Interviewer: The target is a BLUF domain-containing protein from Alphaproteobacteria.

Target sequence: MSVYRAIYSSRPFGFDSNTLSSILIHAKHANPKVGITGALICREDVYLQLLEGPEDAVKTAIERIRRDDRHVEFQLHVEHVVPARLFGKWAMLHDPAVTWIWSRSEVADDAVERTTPDEVTGFFLSLRDKMDAPGSEMND

Starting nanobody, numbered sequentially: DVQLQASGGGSVQAGGSLRLSCVASQNVSDFKTIGWYRQVPGSQRERVALIYKDRTSYAGSVEGRFTISRDNAKNSIYLQMNNLKPEDSAVYYCRAFLRRAYWGQGTQVTVSS

Co-folded model of the target and the binder:
Amino acid sequence: MSVYRAIYSSRPFGFDSNTLSSILIHAKHANPKVGITGALICREDVYLQLLEGPEDAVKTAIERIRRDDRHVEFQLHVEHVVPARLFGKWAMLHDPAVTWIWSRSEVADDAVERTTPDEVTGFFLSLRDKMDAPGSEMND
Amino acid sequence: DVQLQASGGGSVQAGGSLRLSCVASQNVSDFKTIGWYRQVPGSQRERVALIYKDRTSYAGSVEGRFTISRDNAKNSIYLQMNNLKPEDSAVYYCRAFLRRAYWGQGTQVTVSS
Repeated sequence: MSVYRAIYSSRPFGFDSNTLSSILIHAKHANPKVGITGALICREDVYLQLLEGPEDAVKTAIERIRRDDRHVEFQLHVEHVVPARLFGKWAMLHDPAVTWIWSRSEVADDAVERTTPDEVTGFFLSLRDKMDAPGSEMND
Repeated sequence: DVQLQASGGGSVQAGGSLRLSCVASQNVSDFKTIGWYRQVPGSQRERVALIYKDRTSYAGSVEGRFTISRDNAKNSIYLQMNNLKPEDSAVYYCRAFLRRAYWGQGTQVTVSS
């Protein structure tokens, strides 16, 4: 009945955008099989991902993600039970940072380390609102 | 209470070399990532080089010219900069991350034509 939510941040290890495509393809195939939905906001200097689903499935996914050497400085900002999914329609919605998050200088000045659960949740709430707006376009 | 102390900056002519050093107040092997950033006044700070485990990564603008390394016995992080260009002029900061980021105070590099 309840949904487990986790939000983490990390930084790309390399400067190569092909790593992101691999992550999204894997998520789109694997997430439906274990009941995970969510969203990934990504930019060349920061990844920010929300995962929702069964608690054991989300925790297992988080541990696999934490060990992935394609990103570094993994930080878990939110993990708790919630009454409903924010992104239940998507195995993994991808936002190439058209939703406002920290600027590049803010990330370089440790904004990620100083963030709060409410701030990071707010970024995903803004993303969901854009998905509901008439005429919006979001690519896989 | 981690402290990082950067040194080795200076003035060189284009084509020259410099080696930056950064001494940590604890074992550098304890950090999850270590790296170097640079900043020109009025611009954002940019990542130049990073070590994670035994892997290294470089910004495209410095790849092949700069080499990051560490010496665990000396608690030091180095940036060897070869074939320097005027565009490399900046303040260079070492950075280490465990559960939060720690920054060195910076060292100025000036490359003249």

Designer: Every structure and outcome here is a computational prediction, judged at the binding interface, rather than a measurement.

Interviewer: What does L50F do in the nanobody's CDR2?

Designer: It is expected to make a much weaker binder. L50 rests against the target's F13, and with phenylalanine there is no reliable bound structure. Both side chains are hydrophobic, so the likely problem is that the larger, rigid ring doesn't fit where leucine does.

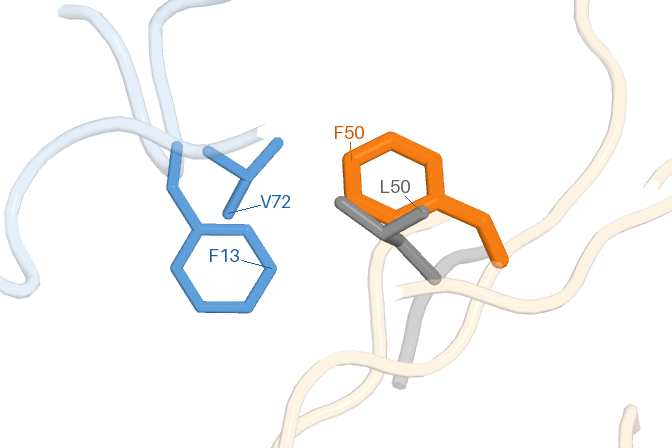
L50F near target F13 and V72, with the old side chain gray, the new one orange and target residues blue. Each close-up shows one of several predicted models, with close polar atoms joined by dashes; a bond that most other predictions lack is treated as absent in the text.

Interviewer: What about S57I in CDR2 with R95Q in CDR3?

Designer: A far weaker binder is expected, with no dependable placement on the target. S57 touches target F13 and hydrogen-bonds to its backbone, which isoleucine's side chain cannot do. R95 forms salt bridges with target E73 and E113. Glutamine gives up that charge, though it also removes a possible repulsion from target R11. Either mutation could be responsible.

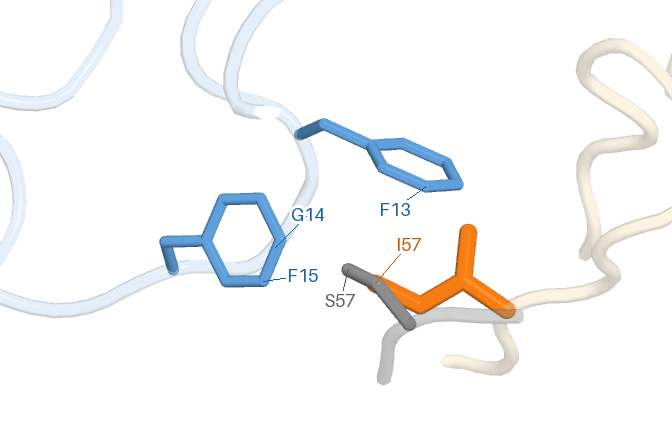
S57I beside target F13, G14 and F15.

Interviewer: And R55N with S57L, both in CDR2?

Designer: This variant is also expected to bind much more weakly, and its position is uncertain. R55 lies against target F13 and donates a hydrogen bond to the backbone of D69. Asparagine may be too short for both jobs, while leucine removes the serine hydroxyl.

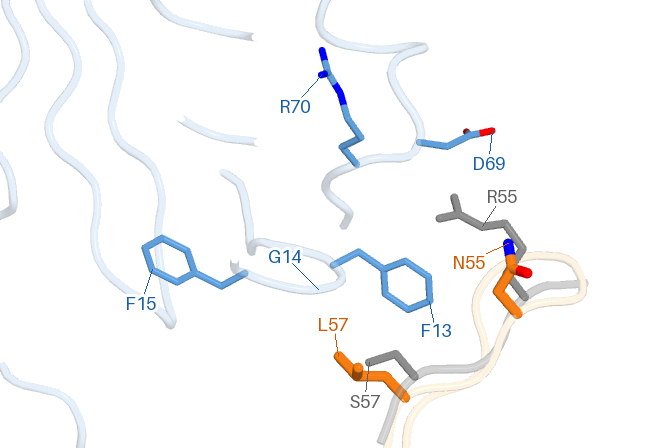
R55N and S57L with target F13, G14, F15, D69 and R70.

Interviewer: Suppose L50F is paired with R99D in CDR3.

Designer: Again the prediction is a much weaker binder with no settled structure. R99 only grazes target Q75. Since L50F alone already disrupts the complex, we learn only that this charge reversal doesn't rescue it.

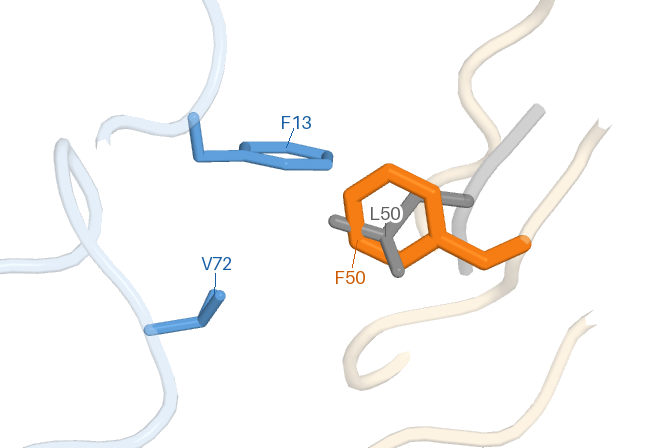
L50F next to target F13 and V72.

Interviewer: How does S57Q fare with F97V?

Designer: Expect a far weaker binder, again without a trustworthy complex. F97, in CDR3, lies across target E73, Q75 and E113. Valine would cover less of that surface, and glutamine may be too long for the serine's place beside target F13. The two effects can't be separated.

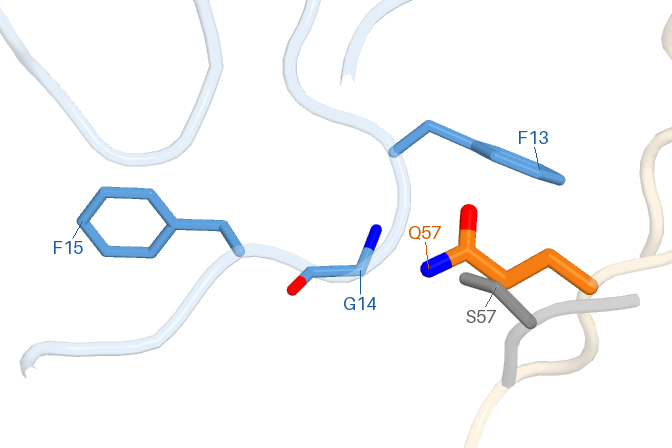
S57Q with target F13, G14 and F15.

Interviewer: What happens with Y52F and S57V?

Designer: The pair is expected to give a weaker binder, whose placement is unclear. Y52, in CDR2, touches target F13, D69 and V72 and hydrogen-bonds to D69. Each mutation removes a hydroxyl, so lost hydrogen bonding is a plausible cause. The starting design remains the parent.

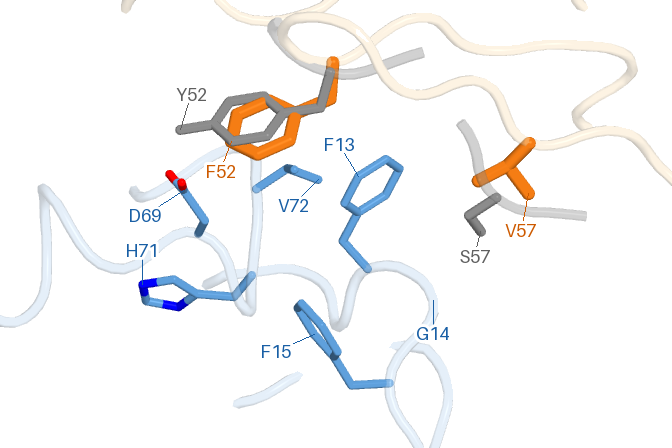
Y52F and S57V among target F13, G14, F15, D69, H71 and V72.

Interviewer: What about T33N in CDR1 with F97W?

Designer: This is expected to be a stronger binder, and it becomes the parent. N33 keeps threonine's hydrogen bond to target E73 but loses contact with V72 in this model. W97 lies on target E73 and Q75 and no longer touches E113. The contacts don't explain the gain, though the broader ring may cover those side chains better.

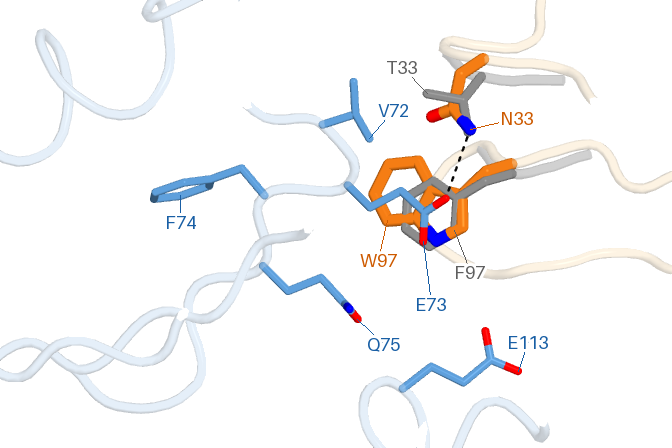
T33N and F97W with target V72, E73, F74, Q75 and E113.

Interviewer: On that parent, what do S57N and A101R do?

Designer: They give what is expected to be a stronger binder, so both carry forward. In CDR3, A101 offers only a backbone hydrogen bond to target E113. Arginine instead lies against D110 and E113 and forms a salt bridge with D110, which suits this acidic patch. N57 still touches target F13 but loses the backbone hydrogen bond, so that bond appears dispensable. The binder also gives up contacts with target F15 and a hydrogen bond to S105.

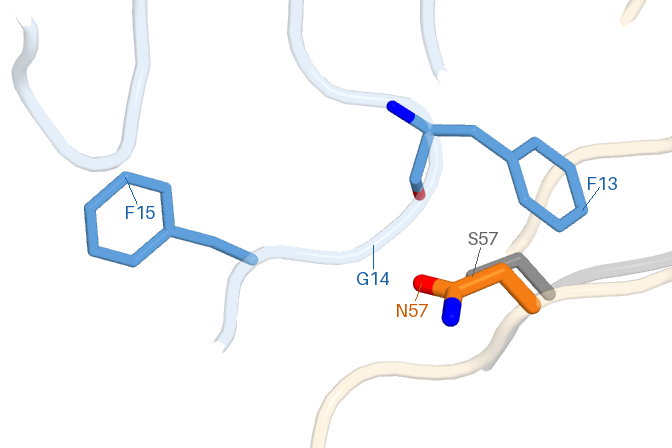
S57N near target F13, G14 and F15.

Interviewer: What if N33T and W97F restore the original residues there?

Designer: The result is expected to be a much weaker binder. In the parent, N33 touches target V72 and hydrogen-bonds to E73, whereas T33 keeps only V72. F97 holds E73 but loses Q75. The binder's R101 also trades its salt bridge with target D110 for bridges with E73 and E113, so additional charge pairs evidently don't guarantee a better prediction.

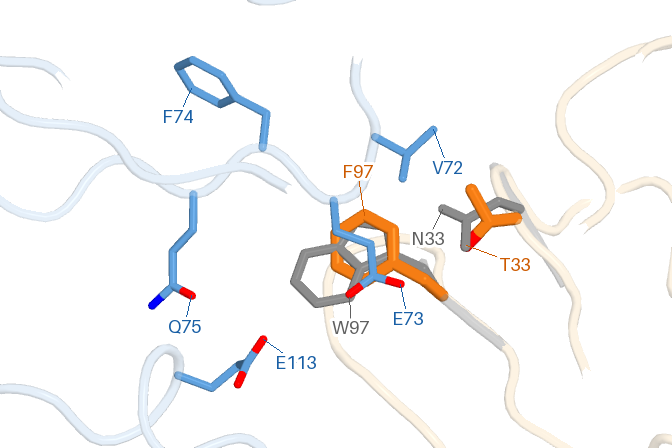
N33T and W97F with target V72, E73, F74, Q75 and E113.

Interviewer: And W97Y with R101M?

Designer: That should be a far weaker binder, and no convincing complex emerges. Tyrosine offers a smaller ring to target E73 and Q75. Methionine keeps much of arginine's length but has no charge to pair with target D110. Either loss might matter.

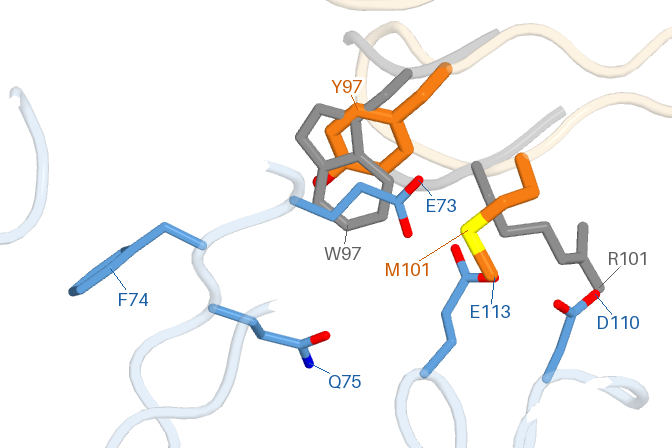
W97Y and R101M with target E73, F74, Q75, D110 and E113.

Interviewer: How about Y52T with R101A?

Designer: It is expected to bind about as well as the parent, which stays. T52 touches only target F13, losing D69 and V72, and A101 returns to its backbone hydrogen bond with target E113. The binder's K53 lets go of D69, and N33 loses its hydrogen bond to E73. A new salt bridge from binder R55 to D69 may compensate, but the even outcome is hard to explain from so many losses.

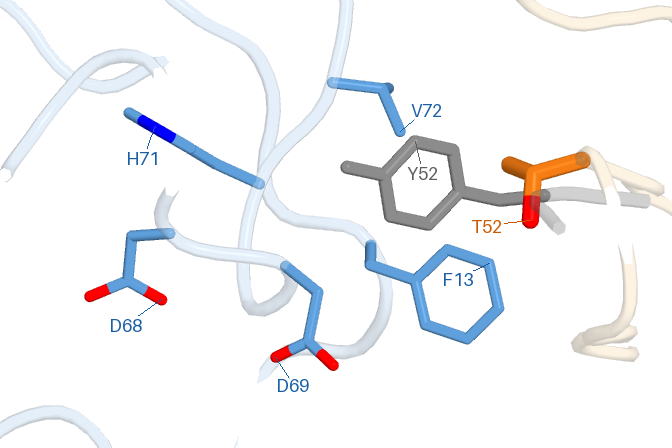
Y52T with target F13, D68, D69, H71 and V72.

Interviewer: What does Y52H do alone?

Designer: It is expected to make a stronger binder and gives us a new parent. Histidine keeps tyrosine's contacts with target F13, D69 and V72, including the hydrogen bond to D69. A smaller polar ring may fit more comfortably between hydrophobic and acidic neighbors. That is an inference, since no contact is gained and the binder's N33 loses its hydrogen bond to target E73.

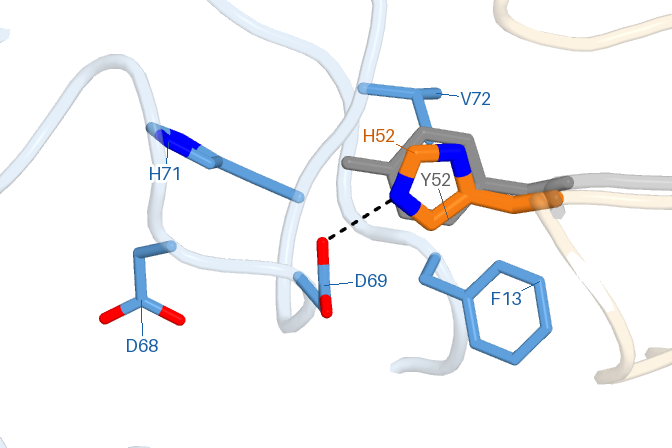
Y52H with target F13, D68, D69, H71 and V72.

Interviewer: What comes of reverting with N57S and R101A?

Designer: A much weaker binder is expected. S57 regains its hydrogen bond to the backbone of target F13, but A101 loses the salt bridge and scarcely reaches target D110 and E113. Framework residue Q44 also loses contact with target A108. This supports keeping N57 and R101 together, without showing which matters more.

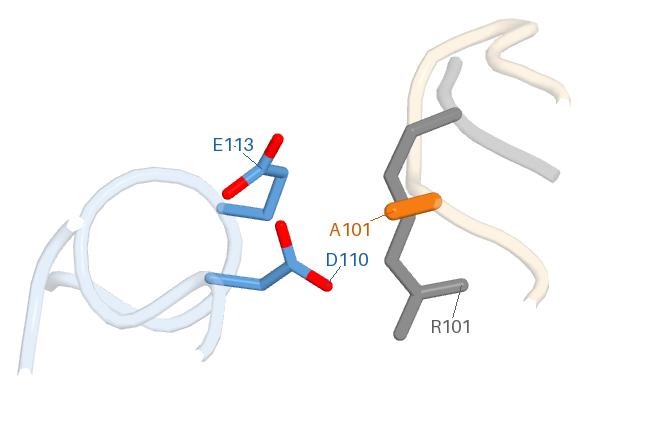
R101A beside target D110 and E113.

Interviewer: And N33S by itself?

Designer: This variant is expected to be a stronger binder, and it takes over as parent. Both asparagine and serine touch target V72, so the contacts offer no explanation. With the hydrogen bond to target E73 already gone, a smaller polar side chain may simply be easier to accommodate.

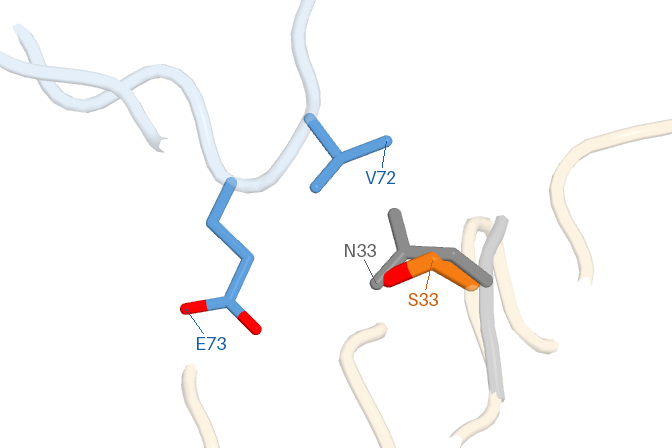
N33S next to target V72 and E73.

Interviewer: What about W97N with R101N?

Designer: The prediction is a far weaker binder that cannot be placed reliably. Two short, neutral amides replace the ring on target E73 and Q75 and the charge paired with D110. Polarity alone seems insufficient for this side of the interface.

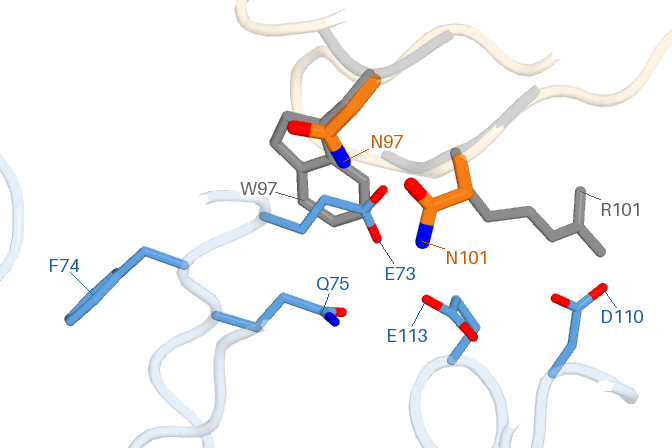
W97N and R101N, laid onto the earlier design's pose, with target E73, F74, Q75, D110 and E113.

Interviewer: How do H52Y and N57S fare together?

Designer: They are expected to yield a weaker binder. Y52 makes the same contacts as histidine, S57 recovers its hydrogen bond to target F13, and framework R47 regains target F15. However, the binder's R95 loses its salt bridge with target E113. The outcome agrees with the earlier preference for histidine, though serine may contribute.

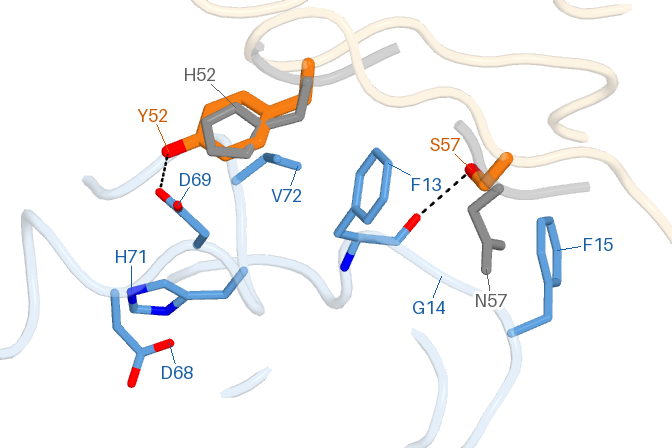
H52Y and N57S with target F13, G14, F15, D68, D69, H71 and V72.

Interviewer: What does R55Y do?

Designer: It is expected to be a weaker binder. Tyrosine touches target F13 and D69 but lacks arginine's hydrogen bond to the D69 backbone. That bond, or the positive charge near an acidic residue, probably matters more than the hydrogen bond that binder Q44 gains with target S105.

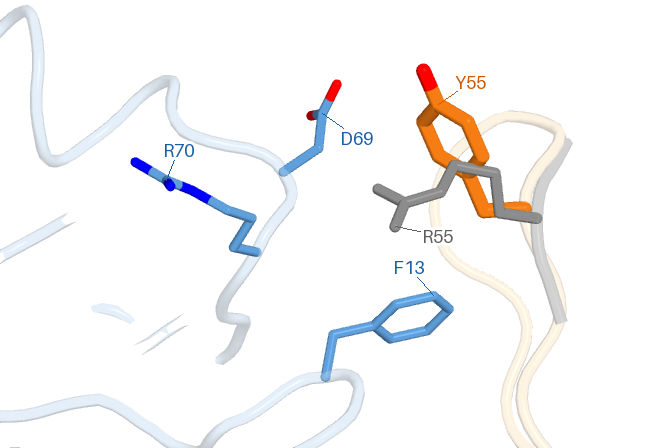
R55Y with target F13, D69 and R70.

Interviewer: And W97F with R101A?

Designer: Here too a weaker binder is expected, so the parent stays. F97 still lies on target E73 and Q75, with a smaller ring. A101 touches E113 but loses D110 entirely. The missing salt bridge is the clearest change, although the ring could matter as well.

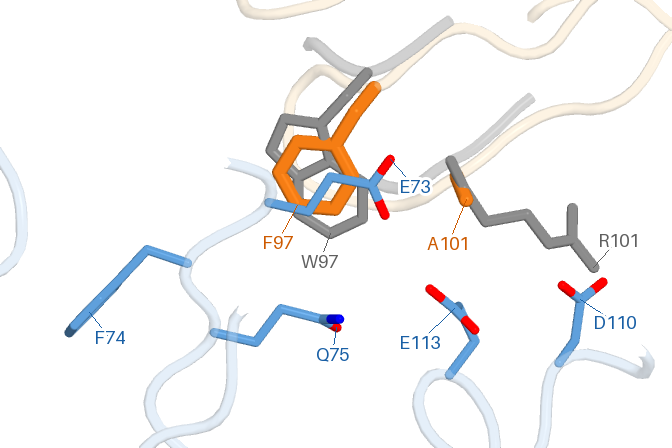
W97F and R101A with target E73, F74, Q75, D110 and E113.

Interviewer: Which design is best overall?

Designer: The one carrying T33S, Y52H, S57N, F97W and A101R. It is expected to be a much stronger binder than the starting nanobody, and its interface is predicted with confidence.

Final sequence: DVQLQASGGGSVQAGGSLRLSCVASQNVSDFKSIGWYRQVPGSQRERVALIHKDRTNYAGSVEGRFTISRDNAKNSIYLQMNNLKPEDSAVYYCRAWLRRRYWGQGTQVTVSS

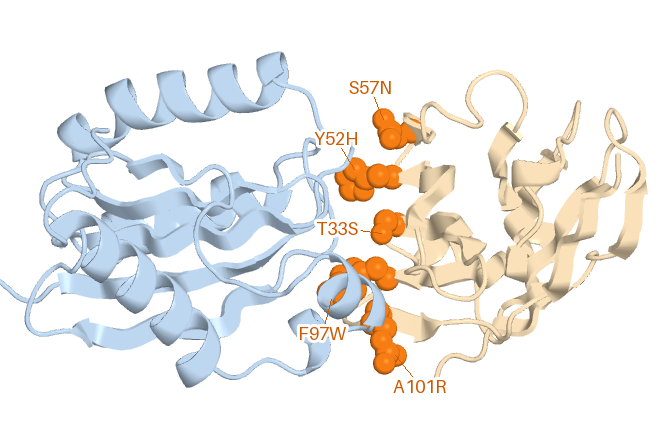
The whole final complex, with the target pale blue, the binder pale orange and side chains that differ from the start as orange spheres.

Interviewer: What does this target want from a binder?

Designer: The predictions favor close packing around target F13 and V72, with polar partners for D69. On the binder, that means leucine at 50, histidine at 52 and a small serine at 33. K53 forms a salt bridge with D69, R55 bonds to its backbone, and N57 rests on F13. Framework R47 holds the backbone of target P12 and F13.

In CDR3, they favor a broad tryptophan ring at 97 over target E73 and Q75, and arginines at 95 and 101 facing the acidic E73, D110 and E113. Framework W103 adds a hydrogen bond to D110. The evidence for binder positions 57, 95, 97 and 101 comes from paired mutations, and one variant tolerates losing R101.

The predictions most directly disfavor phenylalanine at 50 and tyrosine at 55. More tentatively, they argue against hydrophobic or long side chains at 57, smaller ones at 97 and removing CDR3's positive charges at 95 and 101.